# Shaping a minibinder for a leucine-binding protein domain

The target is a bacterial leucine-binding protein domain-containing protein.

Target sequence: MKHRGWILPAIFSLIILFGASAQAQAPKEFKIGAILAMTGAGAWYGQVMSGGFLTAMDEINGKGGIDGIKFKAVVEDHQSGSGAAAISGFNKLVNVDKVPFSFTSFTAPTLSIVPVANEKHVLLLNGGAVGPKLVKASPYLFNNRMLAVMHGVGLIHRAKERGFTKMAALYWNDDAGIGTHKYVEPRWKAMGGTIVAAEAHPLGATDYKPYLSKIMAANPDFLALWQWSKDWGIAVKQAREMGFTKPIMGIEFTPDAAKLAGATADGYEAITDYFDPKGTDPWTQRFVANYKAKYKKEPEFYAANYYEGVYILAELIKKAKAKGGNWWNGKALRDALVEIKKFPSVYGGHIVFNPEDGTCRKKTALFVVKGGDRVFQKYMEIK

Starting binder sequence: EMLESDMDPQDAIEFMAGFFQQWKKFGVELSKKSAKKILKSFHKQNPSISDKSMKKLKKKVLKDF

The predicted pose of the binder on its target:
Amino acid sequence: MKHRGWILPAIFSLIILFGASAQAQAPKEFKIGAILAMTGAGAWYGQVMSGGFLTAMDEINGKGGIDGIKFKAVVEDHQSGSGAAAISGFNKLVNVDKVPFSFTSFTAPTLSIVPVANEKHVLLLNGGAVGPKLVKASPYLFNNRMLAVMHGVGLIHRAKERGFTKMAALYWNDDAGIGTHKYVEPRWKAMGGTIVAAEAHPLGATDYKPYLSKIMAANPDFLALWQWSKDWGIAVKQAREMGFTKPIMGIEFTPDAAKLAGATADGYEAITDYFDPKGTDPWTQRFVANYKAKYKKEPEFYAANYYEGVYILAELIKKAKAKGGNWWNGKALRDALVEIKKFPSVYGGHIVFNPEDGTCRKKTALFVVKGGDRVFQKYMEIK
Amino acid sequence: EMLESDMDPQDAIEFMAGFFQQWKKFGVELSKKSAKKILKSFHKQNPSISDKSMKKLKKKVLKDF
């Protein structure tokens, strides 16, 4: 005689009770925090980064969200690098808005909020900041941007390929610029190179002549730029106007800075993340089309990073939800990231996180500027 | 001033109009005071945009706050 009614109802009932209770308390909206530069010299970054994540939110929410969960955003302004403004804005995100997840940007603002994020279990995703102190800064900080130290390593490998031995460097007088130079210096020396000049300057400086005069007097083989935003375009322009004819190499390309430099940017080499807005990957093409429809310009890799960050978050929510946990909880989202590690990328291929130190790996490339545009040369060997 | 115009003034205005349109559409919490502050900073960085054009953009952006 076959049993039909002896299935263990207590185990089944217990599972149903726990699942039902968890679902009854879950919100139908997910609030994404963001600490961005919305004012000051770096406001361009906040505009393009938020353009990126809002494009992804439009796509996801337009398809009904993640199992009915729709995204909303709360943005706080760190004023292009103010740690105090970042702390004030993040305290609001944590204590008033109660976000489980926040985007962050710029090195000093990011480092300023890390202690609170670690204490309050708020998952941070950084798609923009590059400072070396971000390596292993918190179990709750992950970087979906390769850090500047690795782009710097790529640059000195390129300099060695070109037979250069005498480096001059010009860099931001902050953790990102100074930290990149400190990381690169011993590695360049180990390759047989020398550093004949090293000049730190304020972010958003408009007059580089005092720094460049010292650099030119040192007679380098090339000038390395640990600069971001418009600064590299202004520095390149002034160097050429002063008669500096040697190669100039950097770790950023931004179309607006290249436009500012005009013809003086021709021959500038950039070792940076490889997002190709003309790439053949279907996801790349969809993102580019949707972004252009909203903003009337091609996205660059900063927009791509924050766009992709929303899709990463969507996968974390799906994973945490499937495990029956509180998917609106920063610890649950962090644990999901550590478990998955590898995500599809809007660049094409994948982005891979290192859970031990919060860094990621992506393809890095050499570009040369020609006629105001970056021209792909090759993938760079990092090491 | 090297940076009087990064973009054609009309293109810059269209970019910022698109920016605020997307913020409103997706429920980005933004006060009228914060929006005014962002617009002021934007004009400072794009000084080739006329006061008249900025007034038009500001009126269009802020009408629903």
């Amino acid at each position: 005689m076959k049993h039909r009614g002896w299935i263990l109802p207590a185990i089944f009932s217990l599972i149903i009770l726990f699942g039902a209770s968890a679902q009854a308390q879950a919100p139908k909206e997910f609030k994404i925090g963001a600490i961005l530069a919305m004012t000051g010299a770096g406001a361009w970054y906040g505009q393009v980064m938020s353009g990126g994540f809002l494009t992804a939110m439009d796509e996801i929410n337009g398809k009904g969200g993640i199992d009915g969960i729709k995204f909303k955003a709360v943005v706080e302004d760190h004023q292009s690098g103010s740690g105090a403004a970042a702390i004030s804005g993040f305290n609001k995100l944590v204590n008033v808005d109660k976000v489980p997840f926040s985007f962050t940007s710029f090195t000093a603002p990011t480092l300023s909020i890390v202690p609170v994020a670690n204490e309050k279990h708020v998952l941070l995703l950084n798609g923009g900041a590059v400072g070396p102190k971000l390596v292993k800064a918190s179990p709750y900080l992950f970087n979906n941007r390769m850090l500047a130290v690795m782009h710097g390593v790529g640059l000195i490998h390129r300099a060695k390929e070109r037979g250069f031995t005498k480096m001059a460097a010009l860099y931001w007088n902050d953790d990102a610029g100074i930290g990149t130079h400190k990381y690169v210096e011993p590695r360049w020396k180990a390759m047989g190179g020398t550093i004949v000049a090293a000049e730190a300057h304020p972010l958003g400086a408009t007059d580089y002549k005092p720094y460049l005069s010292k650099i030119m007097a040192a007679n380098p083989d090339f000038l390395a730029l640990w600069q971001w935003s418009k600064d590299w375009g202004i520095a390149v322009k002034q160097a050429r106007e002063m008669g500096f004819t040697k190669p100039i190499m950097g770790i950023e390309f931004t179309p607006d800075a290249a436009k500012l430099a005009g013809a003086t940017a021709d021959g500038y080499e950039a070792i940076t993340d490889y997002f190709d807005p003309k790439g053949t990957d279907p996801w790349t093409q969809r993102f580019v089309a949707n972004y252009k429809a909203k903003y009337k310009k091609e996205p660059e890799f900063y927009a791509a990073n924050y766009y992709e960050g929303v899709y990463i978050l969507a996968e974390l929510i799906k994973k945490a939800k499937a495990k029956g946990g509180n998917w609106w909880n920063g610890k649950a989202l962090r644990d999901a990231l550590v478990e998955i590690k590898k995500f599809p990328s809007v660049y094409g291929g994948h982005i891979v996180f290192n859970p031990e130190d919060g860094t990621c790996r992506k393809k890095t490339a050499l570009f040369v500027v020609k006629g105001g545009d970056r021209v792909f040369q090759k993938y760079m060997e990092i090491k | 001033e090297m940076l009087e115009s990064d973009m054609d003034p009309q293109d810059a205005i269209e970019f910022m109009a698109g920016f605020f349109q997307q913020w409103k559409k997706f429920g980005v919490e933004l006060s009228k005071k914060s929006a005014k502050k962002i617009l002021k900073s934007f004009h400072k960085q794009n000084p080739s945009i006329s006061d008249k054009s900025m007034k038009k953009l500001k009126k269009k952006v802020l009408k629903d706050f």

All structures and outcomes here are computed with a structural model, so they are plausible predictions that no measurement has confirmed.

## The binder's second helix

Step 1 makes the mutation K37A, and predicted affinity is essentially unchanged. Binder K37, in the second helix, rests against target T39, which the shorter alanine only grazes. The pose also shifts, bringing binder F15 against target V48. With no net benefit, the starting design remains the baseline, the best design so far and the one on which the next mutation is made.

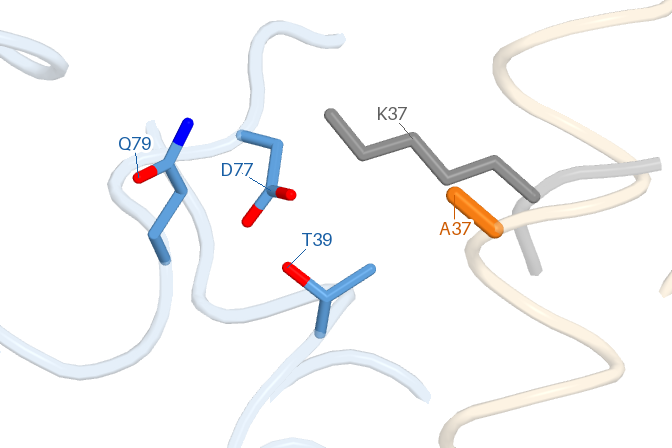
K37A near target T39, D77 and Q79, with the old side chain in gray, the new one in orange and target residues in blue. Each close-up shows one of several predicted models, with close polar atoms joined by dashes; the discussion ignores those that don't recur across predictions.

Step 2, I38F, is computed to be unfavorable and is dropped. Binder I38 makes only glancing contact with target M38 and T39, and with phenylalanine there the binder cannot be placed reliably. The rigid ring may be too bulky, but without a dependable structure that remains a guess.

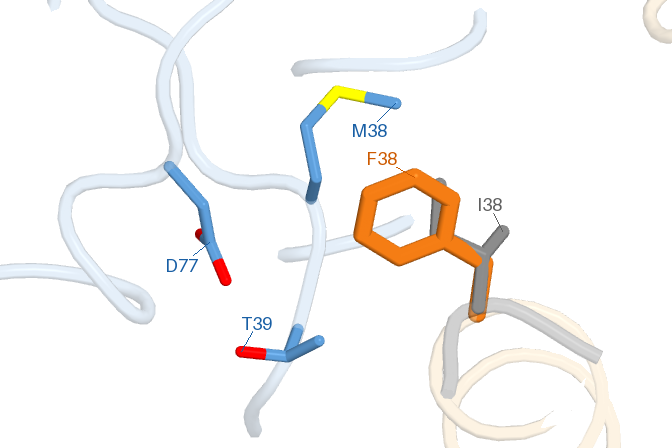
I38F beside target M38, T39 and D77.

Step 3, K37E, ranks level with the baseline and is not kept. Like alanine, glutamate retains only a light touch on target T39. Since reversing the charge makes little difference, the lysine's positive charge probably contributes little.

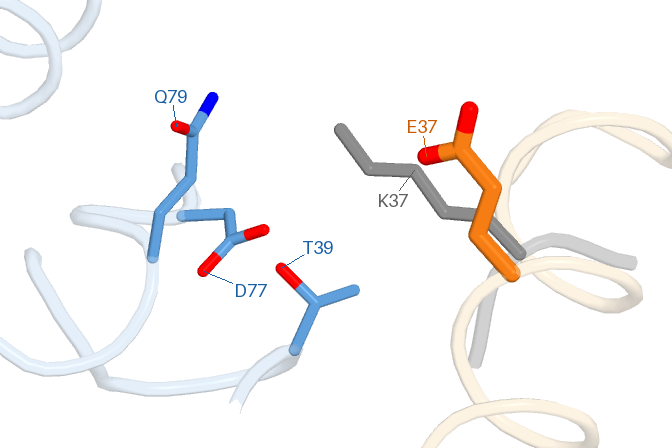
K37E with target T39, D77 and Q79.

## The first helix and its flanking loops

In step 4, F26N gives a better predicted binder and becomes the baseline. Binder F26, in the first helix, lies against target L54, M57 and D58. Asparagine keeps only L54, while further along the helix binder F15 gains target V48. A small polar amide may suit the neighborhood of the charged D58 better than a hydrophobic ring, or it may let the helix settle differently.

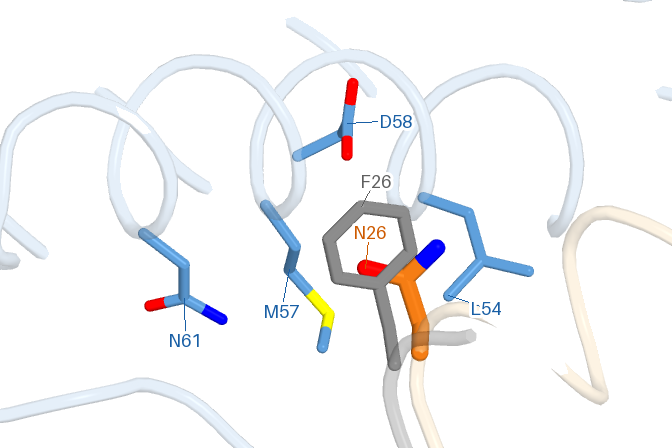
F26N among target L54, M57, D58 and N61.

Step 5 introduces E4A, and predicted affinity decreases. In this baseline, E4 of the binder's N-terminal loop leans on target W44. Alanine has no lasting contact, and binder M2 also loses its hold on target Y45. This suggests that trimming one side chain can loosen the loop around it. E4 stays.

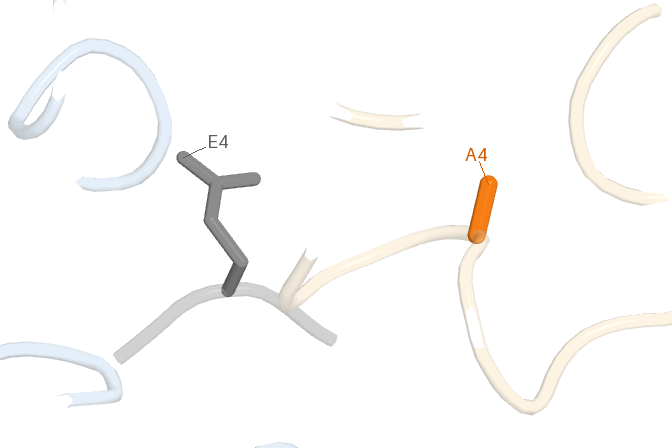
E4A, with the old binder overlaid on the new pose and no target residue near enough to draw.

Step 6 introduces F19L, and predicted affinity increases. Binder F19, in the first helix, touches target M38 and Q47; leucine keeps Q47 and trades M38 for Y295. Its neighbors adjust too: binder K25 settles against target D58, binder N26 moves from target L54 to M57 and D58, and binder W23 leaves target V75. Leucine is hydrophobic but smaller than phenylalanine, which may let the whole helix seat better. F19L joins F26N in the baseline.

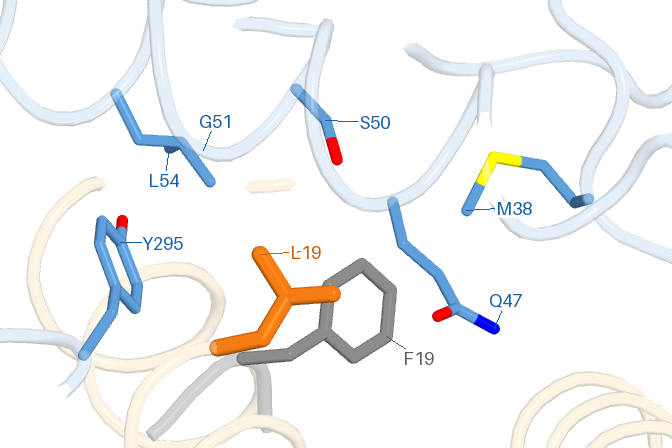
F19L with target M38, Q47, S50, G51, L54 and Y295.

Step 7, E29A, is computed to be neutral and is set aside. Binder E29, in the loop between the helices, forms a backbone-to-backbone hydrogen bond with target A73, touches target V74 and sits near the likewise negative target D97. Alanine preserves the hydrogen bond and the V74 contact. Removing the charge brings no evident gain, so any repulsion may be weak or offset by other effects.

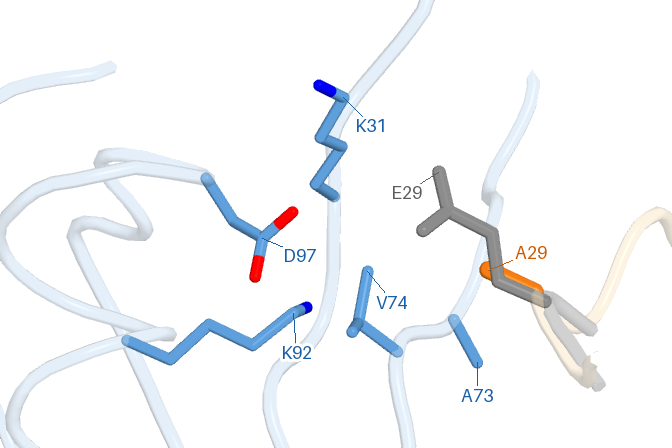
E29A near target K31, A73, V74 and D97.

Step 8, E29Y, ranks about the same as the baseline, so E29 remains. Tyrosine keeps the bond to target A73 but loses V74, while binder L19 picks up target S50. A bond between backbones needs no particular side chain, which may explain why glutamate, alanine and tyrosine all serve.

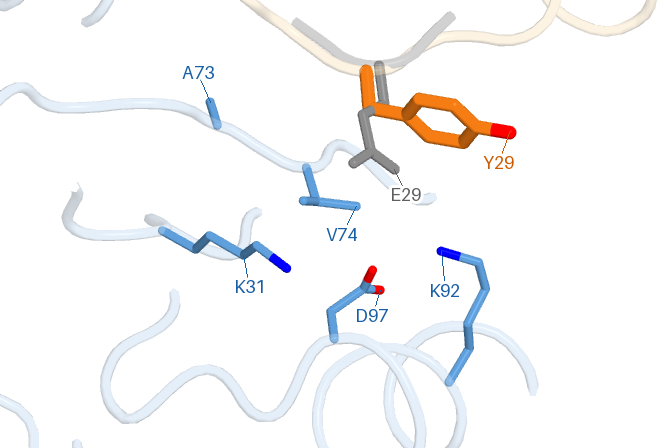
E29Y near target K31, A73, V74 and D97.

With E4D in step 9, predicted affinity holds steady. In the current baseline, binder E4 no longer has a persistent partner on the target, and the shorter aspartate, which carries the same charge, finds none either. The mutation is not carried forward.

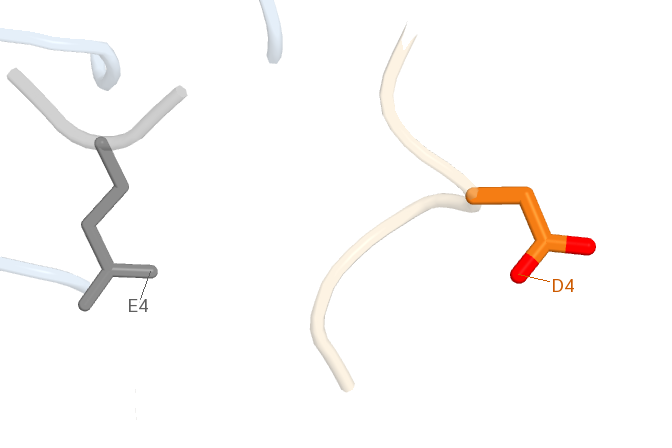
E4D, with the old binder superposed on the new pose and no target residue within drawing range.

## The target-facing sides of both helices

Step 10, K37L, gives a comparable predicted binder and is not adopted. Binder K37 by now only brushes target T39, and leucine does the same. A hydrophobic side chain helps mainly when it can be buried, and this position seems to offer little chance of that.

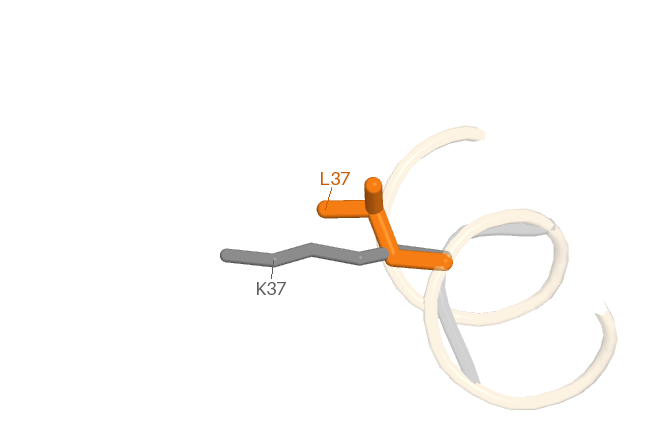
K37L, with the old binder laid over the new pose and no target residue close enough to show.

Step 11, F15V, ranks far worse. Binder F15, in the first helix, spans target Q47, V48, Y295 and K297, bridging two segments that are distant in sequence. Valine reaches only K297. The loss of that bridge is the likely cause, and valine's branching near the backbone, which suits helices poorly, may add to it. The baseline keeps F15.

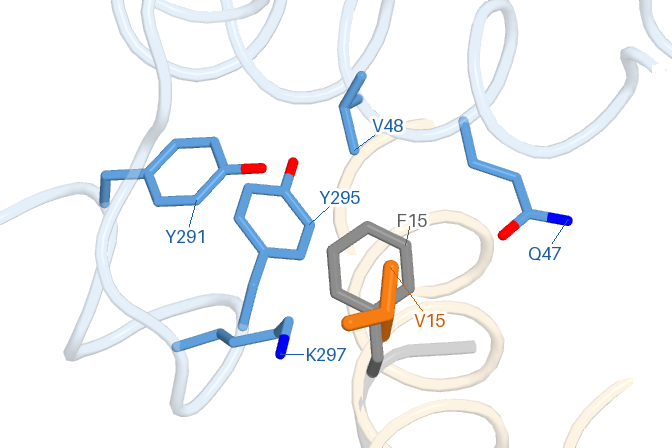
F15V among target Q47, V48, Y291, Y295 and K297.

Step 12 repeats K37E, now alongside F26N/F19L, and it is computed to be neutral. Lysine and glutamate both just skim target T39, and the lysine stays. With small, acidic and hydrophobic replacements all tolerated, binder position 37 looks peripheral.

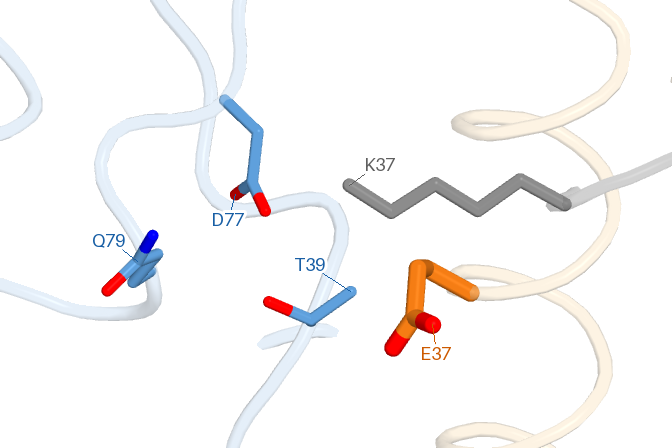
K37E beside target T39, D77 and Q79.

In step 13, I38T yields a poorer predicted binder and is discarded. Binder I38 now sits against target M38, whereas threonine makes only faint contact with target M38 and T39. A new hydrogen bond from binder Q45 to the backbone of target A41 does not make up the difference. Taken with I38F, this suggests that the methionine is best met by a medium-sized aliphatic side chain.

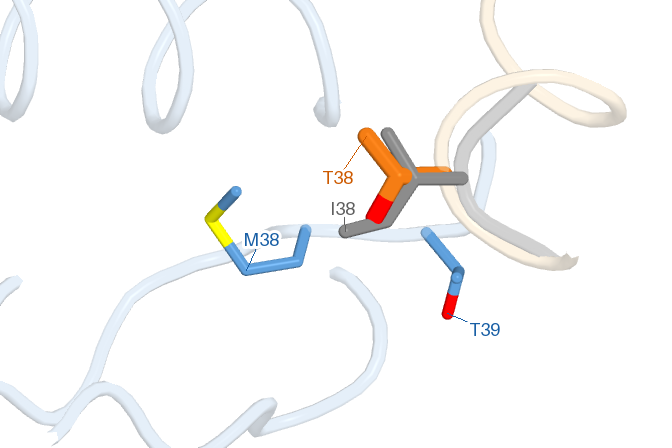
I38T next to target M38 and T39.

## The N-terminal loop and the patch around target L54

Step 14, S5H, leaves the ranking much as it was, and the baseline stands. Neither serine nor histidine at this binder loop position engages the target consistently. Binder L19 gains target S50, as it does with E29Y, again with no clear benefit.

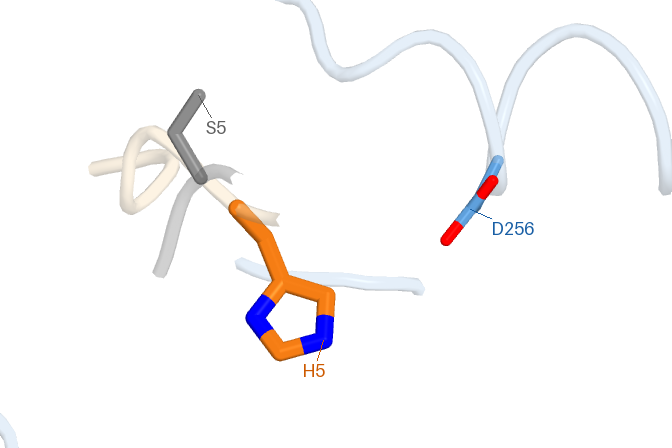
S5H with target D256.

Step 15, W23F, is computed to be favorable and enters the baseline. Binder W23, in the first helix, contacts target M38 and L54, and phenylalanine keeps only L54. Elsewhere, binder L19 meets target S50 and binder S5 meets target W44. The smaller ring may let the helix fit more comfortably while still covering the hydrophobic leucine. The S50 contact alone is an unlikely explanation, since it also appears in neutral steps.

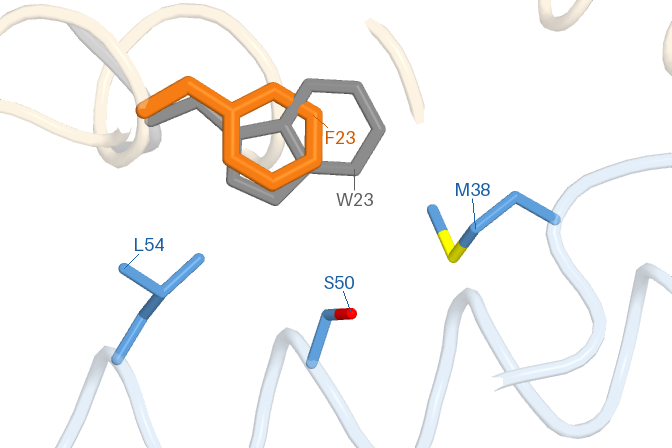
W23F with target M38, S50 and L54.

Step 16, E4N, has no appreciable effect on predicted affinity and is not retained. Asparagine reaches target W44 where binder E4 has no stable contact, but binder S5 loses W44, so the changes may cancel. Aspartate and asparagine are tolerated here while alanine is not, hinting at a preference for polar residues, although alanine is tested on an earlier baseline with different loop contacts.

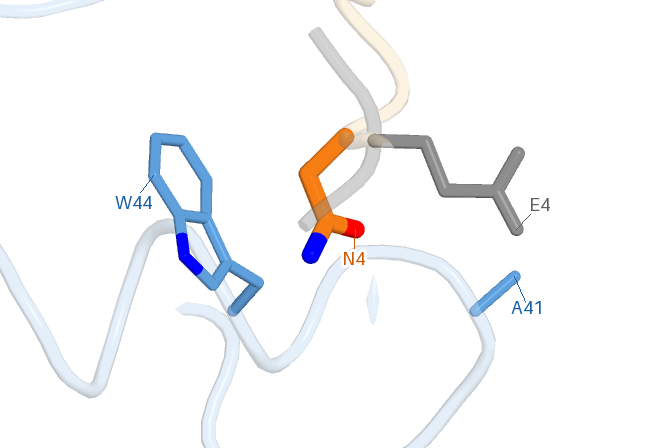
E4N beside target A41 and W44.

## The whole interface

The best design carries F19L/W23F/F26N. It ranks far better than the start, and its interface is predicted with confidence.

Final binder sequence: EMLESDMDPQDAIEFMAGLFQQFKKNGVELSKKSAKKILKSFHKQNPSISDKSMKKLKKKVLKDF

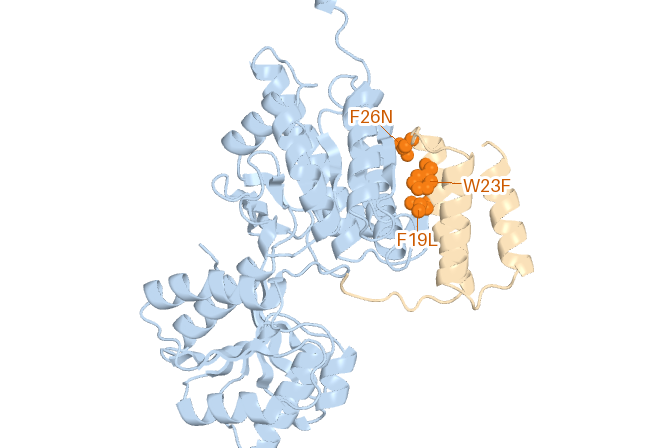
The whole final complex, with the target in pale blue, the binder in pale orange and the side chains of F19L/W23F/F26N as orange spheres.

The predictions favor an interface carried by the binder's first helix. Position 15 appears to need a large side chain such as phenylalanine, which in the final model nestles among target Q47, V48, Y291, Y295 and K297. Further along, residues smaller than the starting aromatics do better: leucine at 19 against target Q47, S50 and Y295, phenylalanine at 23 against target L54, and polar asparagine at 26, which lies on target M57 and D58 and hydrogen-bonds to target N61. In the second helix, isoleucine is preferred at 38, against target M38.

Other modelled contacts are untested by mutation. Binder Q22 touches target L54, K294 and Y295, binder K25 forms a salt bridge with target D58, and the backbone of binder residues 1 to 3 hydrogen-bonds to target Y45.

Binder positions 5, 29 and 37 accept every replacement tried, and position 4 is safest kept polar. The predictions argue against shrinking F15 to valine, making position 38 aromatic or small and polar, and restoring the bulkier rings at 19, 23 and 26.